The target was a bacterial Trm112 family protein, with the sequence: MALQPWFAQLLVCPESKKPLIYFRDENFLFCPDSKLKYRIEDDIPVLLVDEAERLSDERVAELLAAAREQGLVS

The starting binder was a 118-residue nanobody (VHH): EVQLQESGGGLVQAGGSLRLSCAASGSISDLDSAGWYRQAPGKQREVVAVIFAGGNTPYVDSVKGRFTISRDNAKNTVYLQMNSLKPEDTAVYYCNVRFKARGRPSEWGKGTLVTVSS

This is the structural model for those sequences.
Amino acid sequence: MALQPWFAQLLVCPESKKPLIYFRDENFLFCPDSKLKYRIEDDIPVLLVDEAERLSDERVAELLAAAREQGLVS
Amino acid sequence: EVQLQESGGGLVQAGGSLRLSCAASGSISDLDSAGWYRQAPGKQREVVAVIFAGGNTPYVDSVKGRFTISRDNAKNTVYLQMNSLKPEDTAVYYCNVRFKARGRPSEWGKGTLVTVSS
Repeated sequence: MALQPWFAQLLVCPESKKPLIYFRDENFLFCPDSKLKYRIEDDIPVLLVDEAERLSDERVAELLAAAREQGLVS
Repeated sequence: EVQLQESGGGLVQAGGSLRLSCAASGSISDLDSAGWYRQAPGKQREVVAVIFAGGNTPYVDSVKGRFTISRDNAKNTVYLQMNSLKPEDTAVYYCNVRFKARGRPSEWGKGTLVTVSS
């Protein structure tokens, strides 16, 4: 199940303290500044840096492009 | 395995207050997150409030200013203080706790019914 939009909009990265980008269809949270991907389990975000997936610069660029295409960022 | 037991629900008149407690059978000092969720009859379960270890504490707009989530690690308990209750707050309230441990599923309480009469 997807996170409710209001809830997703209030989530911040525990490392960078900046808003997270929520990819609804893929159901994960992304921080471009820290280059971290956070998973969601049972509709509960797992906001732990130690459990986050660290992303390559190429993957970060891909996700930012996807976020712009989907209207998730300006 | 940690078991969660909610208490503090019941019947209350609109404008009243209740304090929900979620007592854990073990230490909660190692939380990733703790939260309260509610489900009204025939509706999907919705998030009410969550405490994340990083300090993020979101509330659904309909309860902001009226509800306060908190925890007491010494008592291994998570609380939801509910003030200025409205009939639309009527639901079964569930506690959820996720611990900092890879692969460990979160724990859910059994729920406590809150009924707010007009």

Residues are numbered sequentially along each chain, not by an antibody scheme. All structures and binding effects described here were computed, and none was measured.

The site on the target included helical residues Trp6, Phe7, Leu10 and Glu51, a loop carrying Leu11 and Val12, and a loop running from Arg39 through acidic Glu41, Asp42 and Asp43 to hydrophobic Ile44, Pro45, Val46, Leu47 and Leu48. In the starting model, the binder's CDR2 and neighbouring framework covered the region around target Phe7, CDR1 met Leu48, and CDR3 faced the charged residues. Each trial was compared with the best design up to that point, called the parent sequence.

## Trial 1: D32N

Binding was evaluated for D32N in CDR1, which was predicted to help. The binder's Asp32 had only rested against target Leu48. Asn32 kept that contact, added Val46 and hydrogen-bonded to the backbone of Pro45 and Leu47. An amide can donate hydrogen bonds, which a charged carboxylate cannot, and it is less costly to bury beside hydrophobic residues; both properties probably contributed. In CDR3, Arg98 gained contact with target Ile44 but lost its salt bridge to Glu51, while Arg102 reached target Arg39. D32N entered the parent sequence.

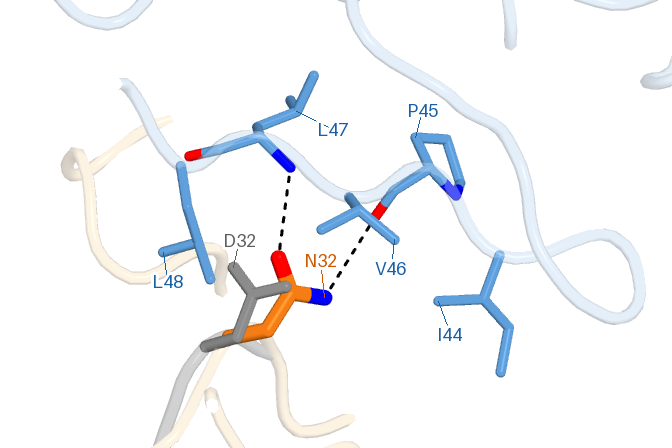
D32N beside target Ile44 to Leu48, with the old side chain in gray, the new one in orange and target residues in blue. Each close-up shows one of several predicted models, with close polar atoms joined by dashes; only those that persist from model to model count as bonds in the text.

## Trial 2: N32T

In the model, N32T rendered the binder less sticky toward the target. Thr32 touched only target Leu48, giving up Val46 and the backbone hydrogen bonds, and the new CDR3 contacts with Ile44 and Arg39 also disappeared. Threonine is polar, but its short, branched side chain apparently could not reach the backbone as the amide had. Asn32 was retained.

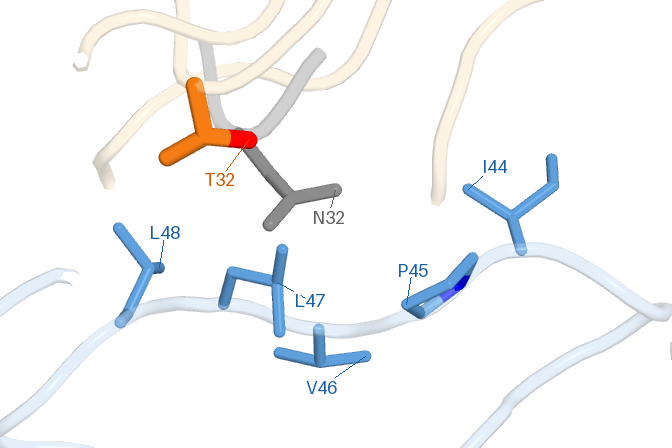
N32T shown with target Pro45, Val46, Leu47 and Leu48.

## Trial 3: G54V

Introducing G54V in CDR2 gave a predicted decline in binding. Gly54 had grazed target Pro14 and Lys17, and Val54 made firmer contact with Pro14. However, binder Asn56 lost its hydrogen bond to the target's Val12 backbone, and binder Asn32 and Arg102 lost touch with Val46 and Arg39, respectively. A branched residue may have distorted a turn that relied on glycine's flexibility. Gly54 stayed.

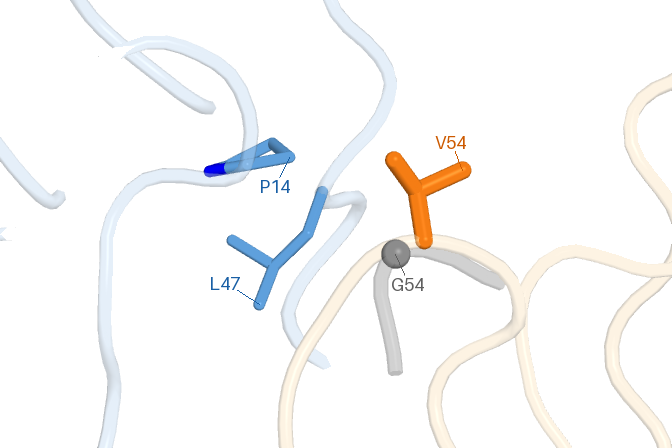
G54V shown with target Pro14 and Leu47.

## Trial 4: P58F

Binding was evaluated for P58F in CDR2, which was predicted to hurt it severely. Pro58 had nestled against target Phe7 and Leu10, whereas the variant could not be placed reliably on the target. Although the surface was hydrophobic, an aromatic ring may have been too large for the space, or the loop may have needed proline's rigidity. The mutation was discarded.

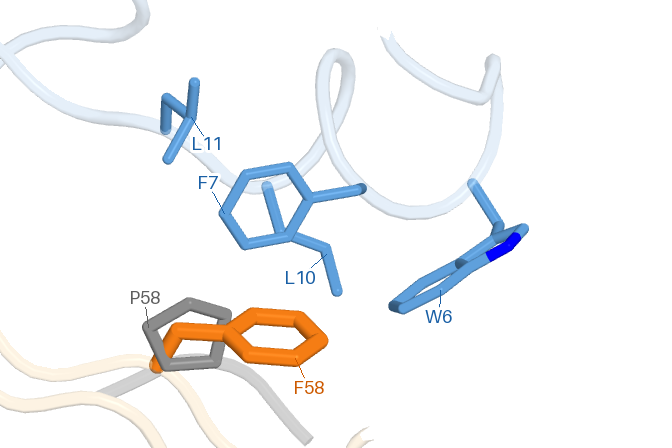
P58F shown with target Trp6, Phe7, Leu10 and Leu11.

## Trial 5: A101N

The CDR3 mutation A101N left the binder about as sticky in the model as before. Ala101 had only brushed target Glu51, and Asn101 formed no lasting contact. The added amide seemed to have no partner at this edge of the interface, and the parent sequence was unchanged.

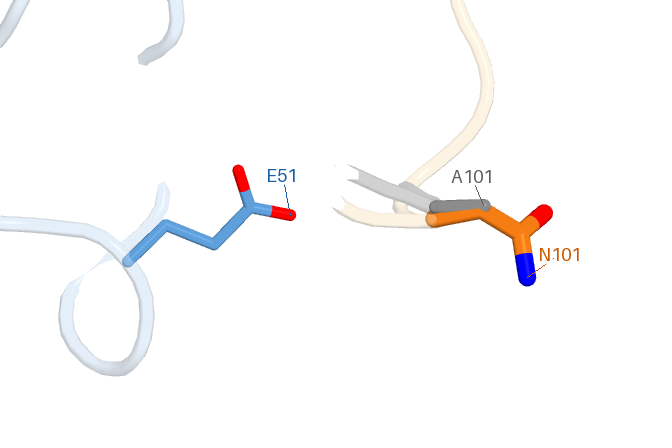
A101N shown with target Glu51.

## Trial 6: N32R

Introducing N32R weakened predicted binding. Arg32 still lay against target Val46 and Leu48 and formed a salt bridge with Glu51, but it lost the backbone hydrogen bonds and brought its positive charge close to target Arg39. CDR2 contacts also rearranged: some were gained with target Leu11, Leu47 and Leu48, while binder Phe52 left Leu11 and Asn56 lost its bond to Leu10 and its packing against Val12. The salt bridge apparently did not repay these losses, and Asn32 was kept.

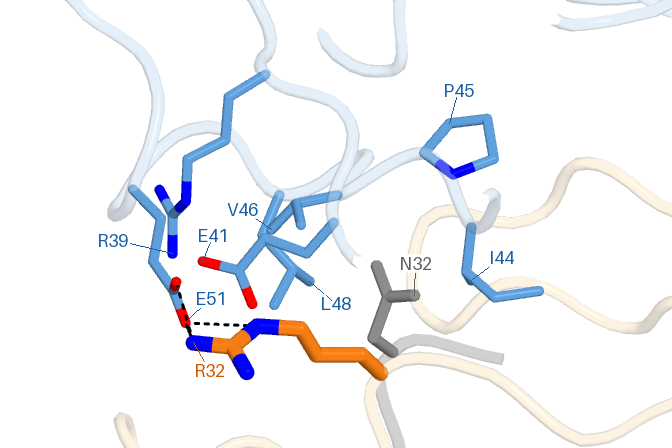
N32R shown with target Arg39, Pro45, Val46, Leu48 and Glu51.

## Trial 7: S106A

Binding was evaluated for S106A in CDR3, which was predicted neither to help nor to hurt. Ser106 had been at the fringe of target Ile44, and Ala106 lay similarly loosely near Asp42 and Ile44. The hydroxyl therefore seemed to contribute little in this parent sequence. The mutation was not adopted.

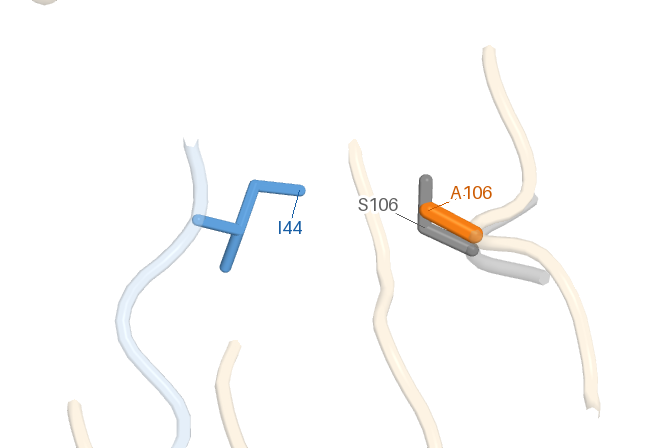
S106A shown with target Ile44.

## Trial 8: A101K

A101K made the modelled binder no more or less sticky. Although Ala101 had been near target Glu51, the oppositely charged Lys101 found no stable partner. Binder Asn32 lost contact with target Val46 without evident cost. Together with A101N, this suggested that position 101 contributed little to the interface, and alanine remained.

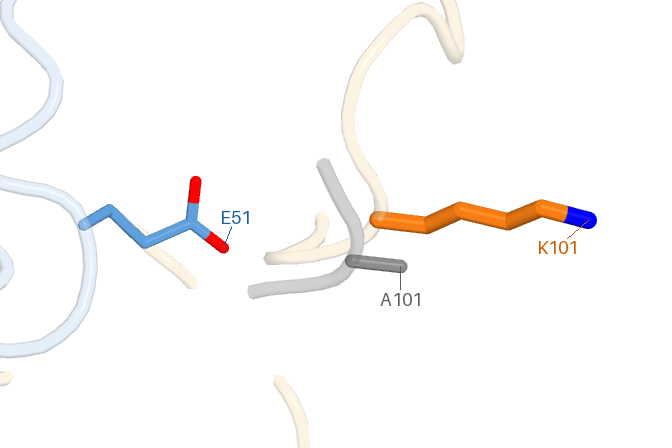
A101K shown with target Glu51.

## Trial 9: P58M

Introducing P58M brought a large decline in predicted binding. The fit of Pro58 against target Phe7 and Leu10 gave way to a model with no dependable binding position. Flexible methionine thus fared as poorly as phenylalanine, suggesting that proline's compact shape or backbone constraint mattered more than hydrophobicity alone. Pro58 was retained.

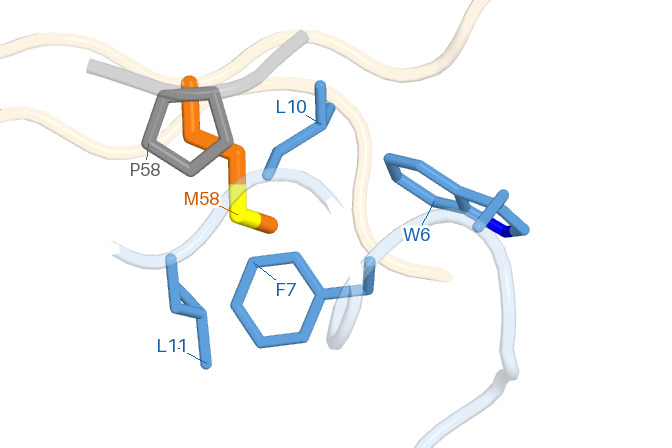
P58M, with the variant laid onto the earlier design's pose, beside target Trp6, Phe7, Leu10 and Leu11.

## Trial 10: N56Y

Binding was evaluated for N56Y in CDR2, which hurt it in the prediction. Asn56 had hydrogen-bonded to the backbone of target Leu10 and Val12 and leaned on Val12. Tyr56 kept the Leu10 bond and spread across Leu10, Leu11 and Val12, but lost the Val12 bond. The backbone of binder Val47 also gained a hydrogen bond to target Gln4. Broader contact did not compensate, perhaps because the small amide better matched the exposed backbone. Asn56 stayed.

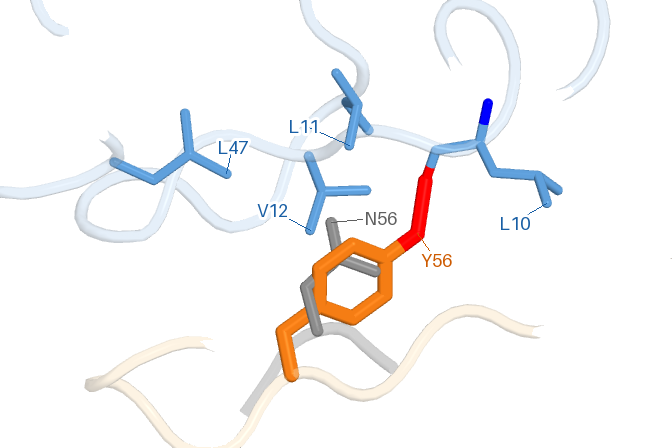
N56Y shown with target Leu10, Leu11, Val12 and Leu47.

## Trial 11: N32K

N32K rendered the binder far less sticky in the prediction. Asn32 had been anchored along target Pro45 to Leu48, but the lysine variant had no well-defined pose. A long cation near target Arg39 was plausibly a poor substitute for a neutral amide, although the contacts did not explain why lysine fared worse than arginine. The parent sequence kept Asn32.

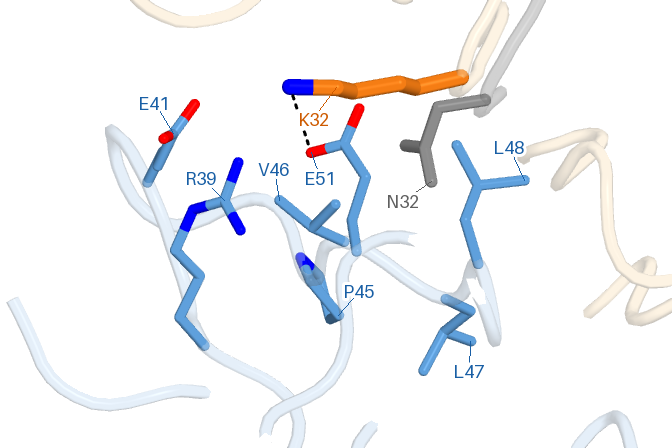
N32K shown with target Arg39, Glu41, Pro45 to Leu48 and Glu51.

## Trial 12: G103T

Introducing G103T in CDR3 lowered predicted binding. Gly103 had barely reached target Arg39, and Thr103 made no persistent contact. The contacts did not account for the decline; threonine may have restricted a loop conformation open to glycine. The mutation was dropped.

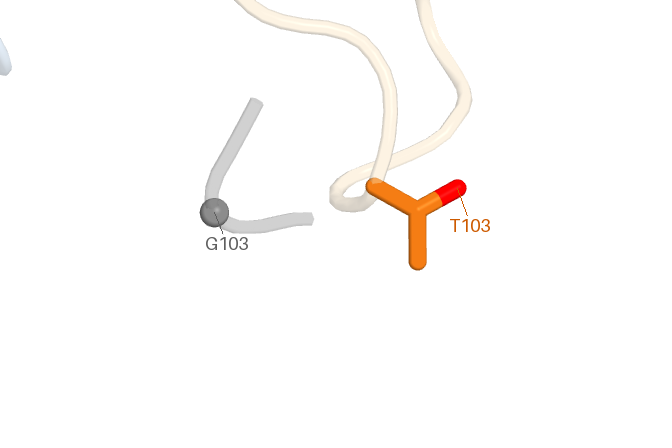
G103T, with the old binder laid onto the new pose and no target residue close enough to be drawn.

## Trial 13: F52G

Binding was evaluated for F52G in CDR2, which was predicted to do it great harm. Phe52 had sat among target Phe7, Leu11, Pro45 and Leu47, bridging both hydrophobic stretches of the site. Without the ring, no trustworthy complex emerged. Its removal probably emptied the centre of the interface and may also have loosened the loop. Phe52 was kept.

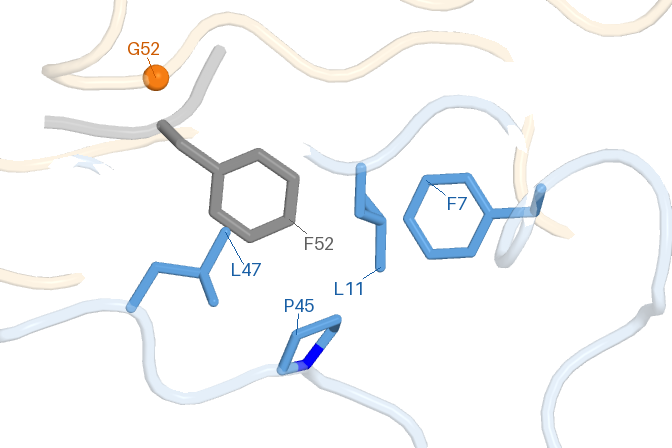
F52G shown with target Phe7, Leu11, Pro45 and Leu47.

## Trial 14: S33I

The CDR1 mutation S33I left the modelled binder less sticky. Ser33 had skimmed target Ile44, whereas Ile33 pressed against Phe7 and the binder shifted. Binder Tyr37 and Asn96 now met target Ile44, and binder Val47 formed a backbone hydrogen bond to Gln4. However, Asn32 lost its Pro45 bond and Val46 contact, and Phe52 left Pro45. The added bulk seemed to displace better interactions than it created, so Ser33 stayed.

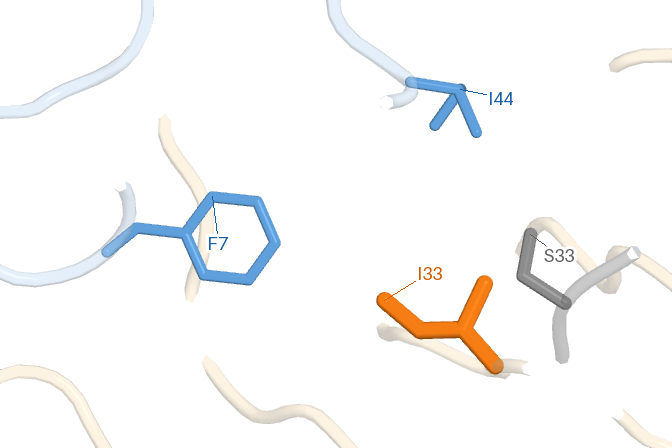
S33I shown with target Phe7 and Ile44.

## Trial 15: R98K

Introducing R98K in CDR3 gave a large improvement in predicted binding. Arg98 had touched target Ile44 and paired with Glu41, but lay close to the like-charged Arg39. Lys98 lay along Glu41 and Ile44 and formed salt bridges with Glu41 and Asp42, without that close approach. Binder Arg102 gained a salt bridge to target Glu51 and the Gly103 backbone bonded to Glu41, although Asn56 lost its bond to Leu10. The smaller charged group probably fitted the acidic loop with less repulsion. R98K joined D32N in the parent sequence.

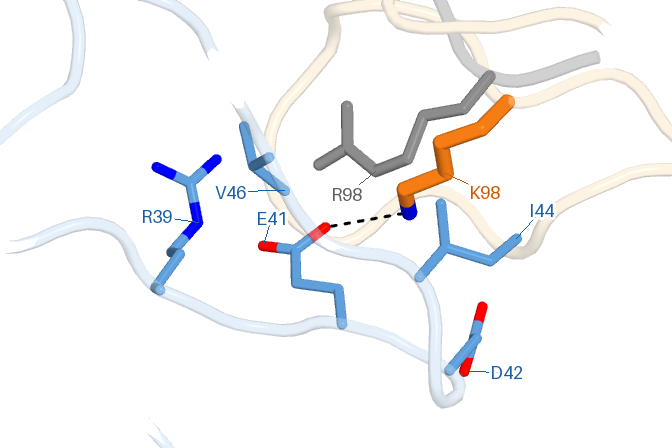
R98K shown with target Arg39, Glu41, Asp42, Ile44 and Val46.

## Trial 16: K98E

Binding was evaluated for K98E, which was predicted to hurt it greatly. Glu98 still touched target Ile44, but the salt bridges were replaced by a negative charge next to Glu41. Binder Gly103 also lost its hydrogen bond to that residue. The reversal supported the inference that this position needed a positive charge, and Lys98 was retained.

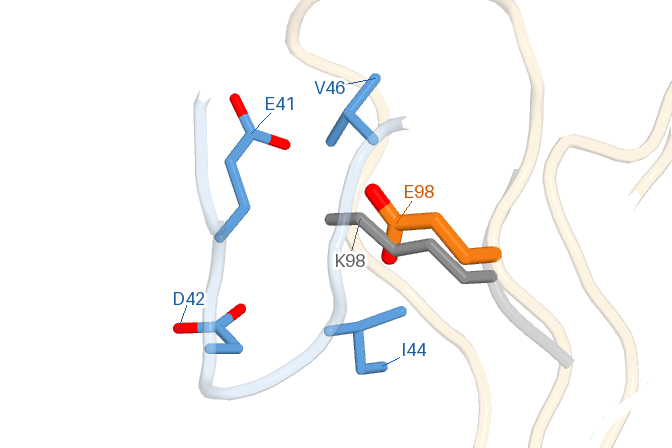
K98E shown with target Glu41, Asp42, Ile44 and Val46.

## Trial 17: R102F

R102F in CDR3 made the binder neither more nor less sticky in the model. Arg102 had paired with target Glu51 while lying against the like-charged Arg39. Phe102 kept the Arg39 contact and shed both the attraction and the repulsion, which may have cancelled. Binder Asn32 also gained contact with target Leu48, and Asn56 recovered its bond to Leu10. Arg102 remained in the parent sequence.

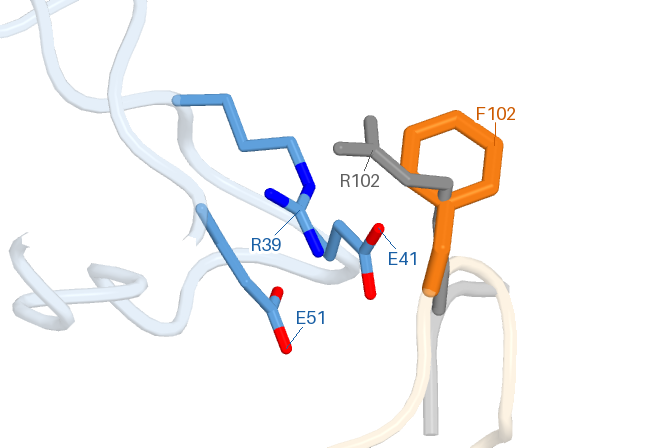
R102F shown with target Arg39, Glu41 and Glu51.

## Trial 18: S106R

Introducing S106R improved predicted binding. In this parent sequence, the backbone of Ser106 already hydrogen-bonded to target Asp42. Arg106 preserved that bond, added one to the Asp42 backbone and lay against Asp42 and Ile44. Binder Val50 and Phe52 also reached Ile44, while Asn56 traded packing against Val12 for Leu11. No salt bridge was seen for Arg106, so its reach and hydrogen bonding were the likelier causes, since alanine here had changed little. The mutation was kept.

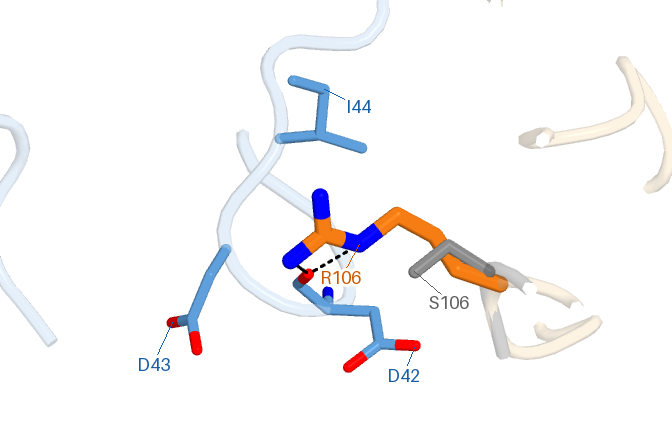
S106R shown with target Asp42, Asp43 and Ile44.

## The resulting design

The best design combined D32N, R98K and S106R. It was predicted to bind far better than the starting nanobody, with a confidently modelled interface.

Its sequence was: EVQLQESGGGLVQAGGSLRLSCAASGSISDLNSAGWYRQAPGKQREVVAVIFAGGNTPYVDSVKGRFTISRDNAKNTVYLQMNSLKPEDTAVYYCNVKFKARGRPREWGKGTLVTVSS

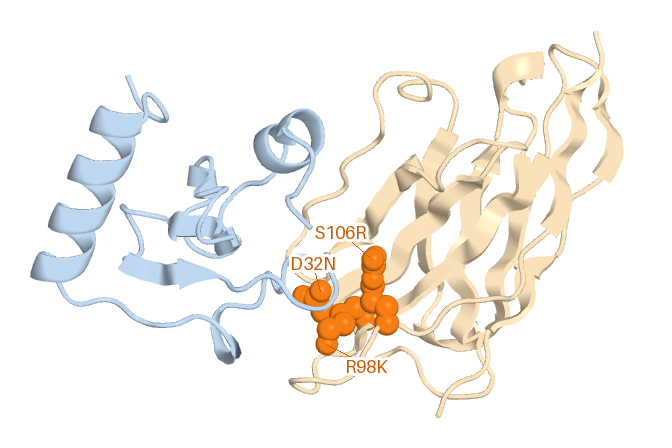
The whole final complex, with the target in pale blue, the binder in pale orange and the side chains that differ from the start as orange spheres.

## What this target wants from a binder

The predictions favored a closely fitted hydrophobic centre: an aromatic ring at binder position 52 among target Phe7, Ile44, Pro45 and Leu47, and proline at 58 against Phe7, Leu10 and Leu11. Binder Val47, Val50 and Val60 completed the cover around target Trp6 and Phe7, but were not varied. On either side, small neutral amides were preferred, with binder Asn32 bonding to the target backbone at Pro45 and Leu47, and Asn56 at Val12.

At the acidic loop, the models favored lysine at binder position 98, paired with target Glu41, and arginine at 106, reaching along Asp42 and Ile44. Positions 101 and 102 tolerated the substitutions tried without a predicted gain.

The predictions argued against removing the ring at 52, replacing Pro58 with larger hydrophobic residues, adding bulk at 33 or 56, and exchanging the glycines at 54 and 103 for branched residues. They also disfavored charge or threonine at 32, an acid at 98, and arginine at 32 or 98, where it approached target Arg39. Extra contact was generally no advantage when it came at the cost of the established fit along the target's backbone.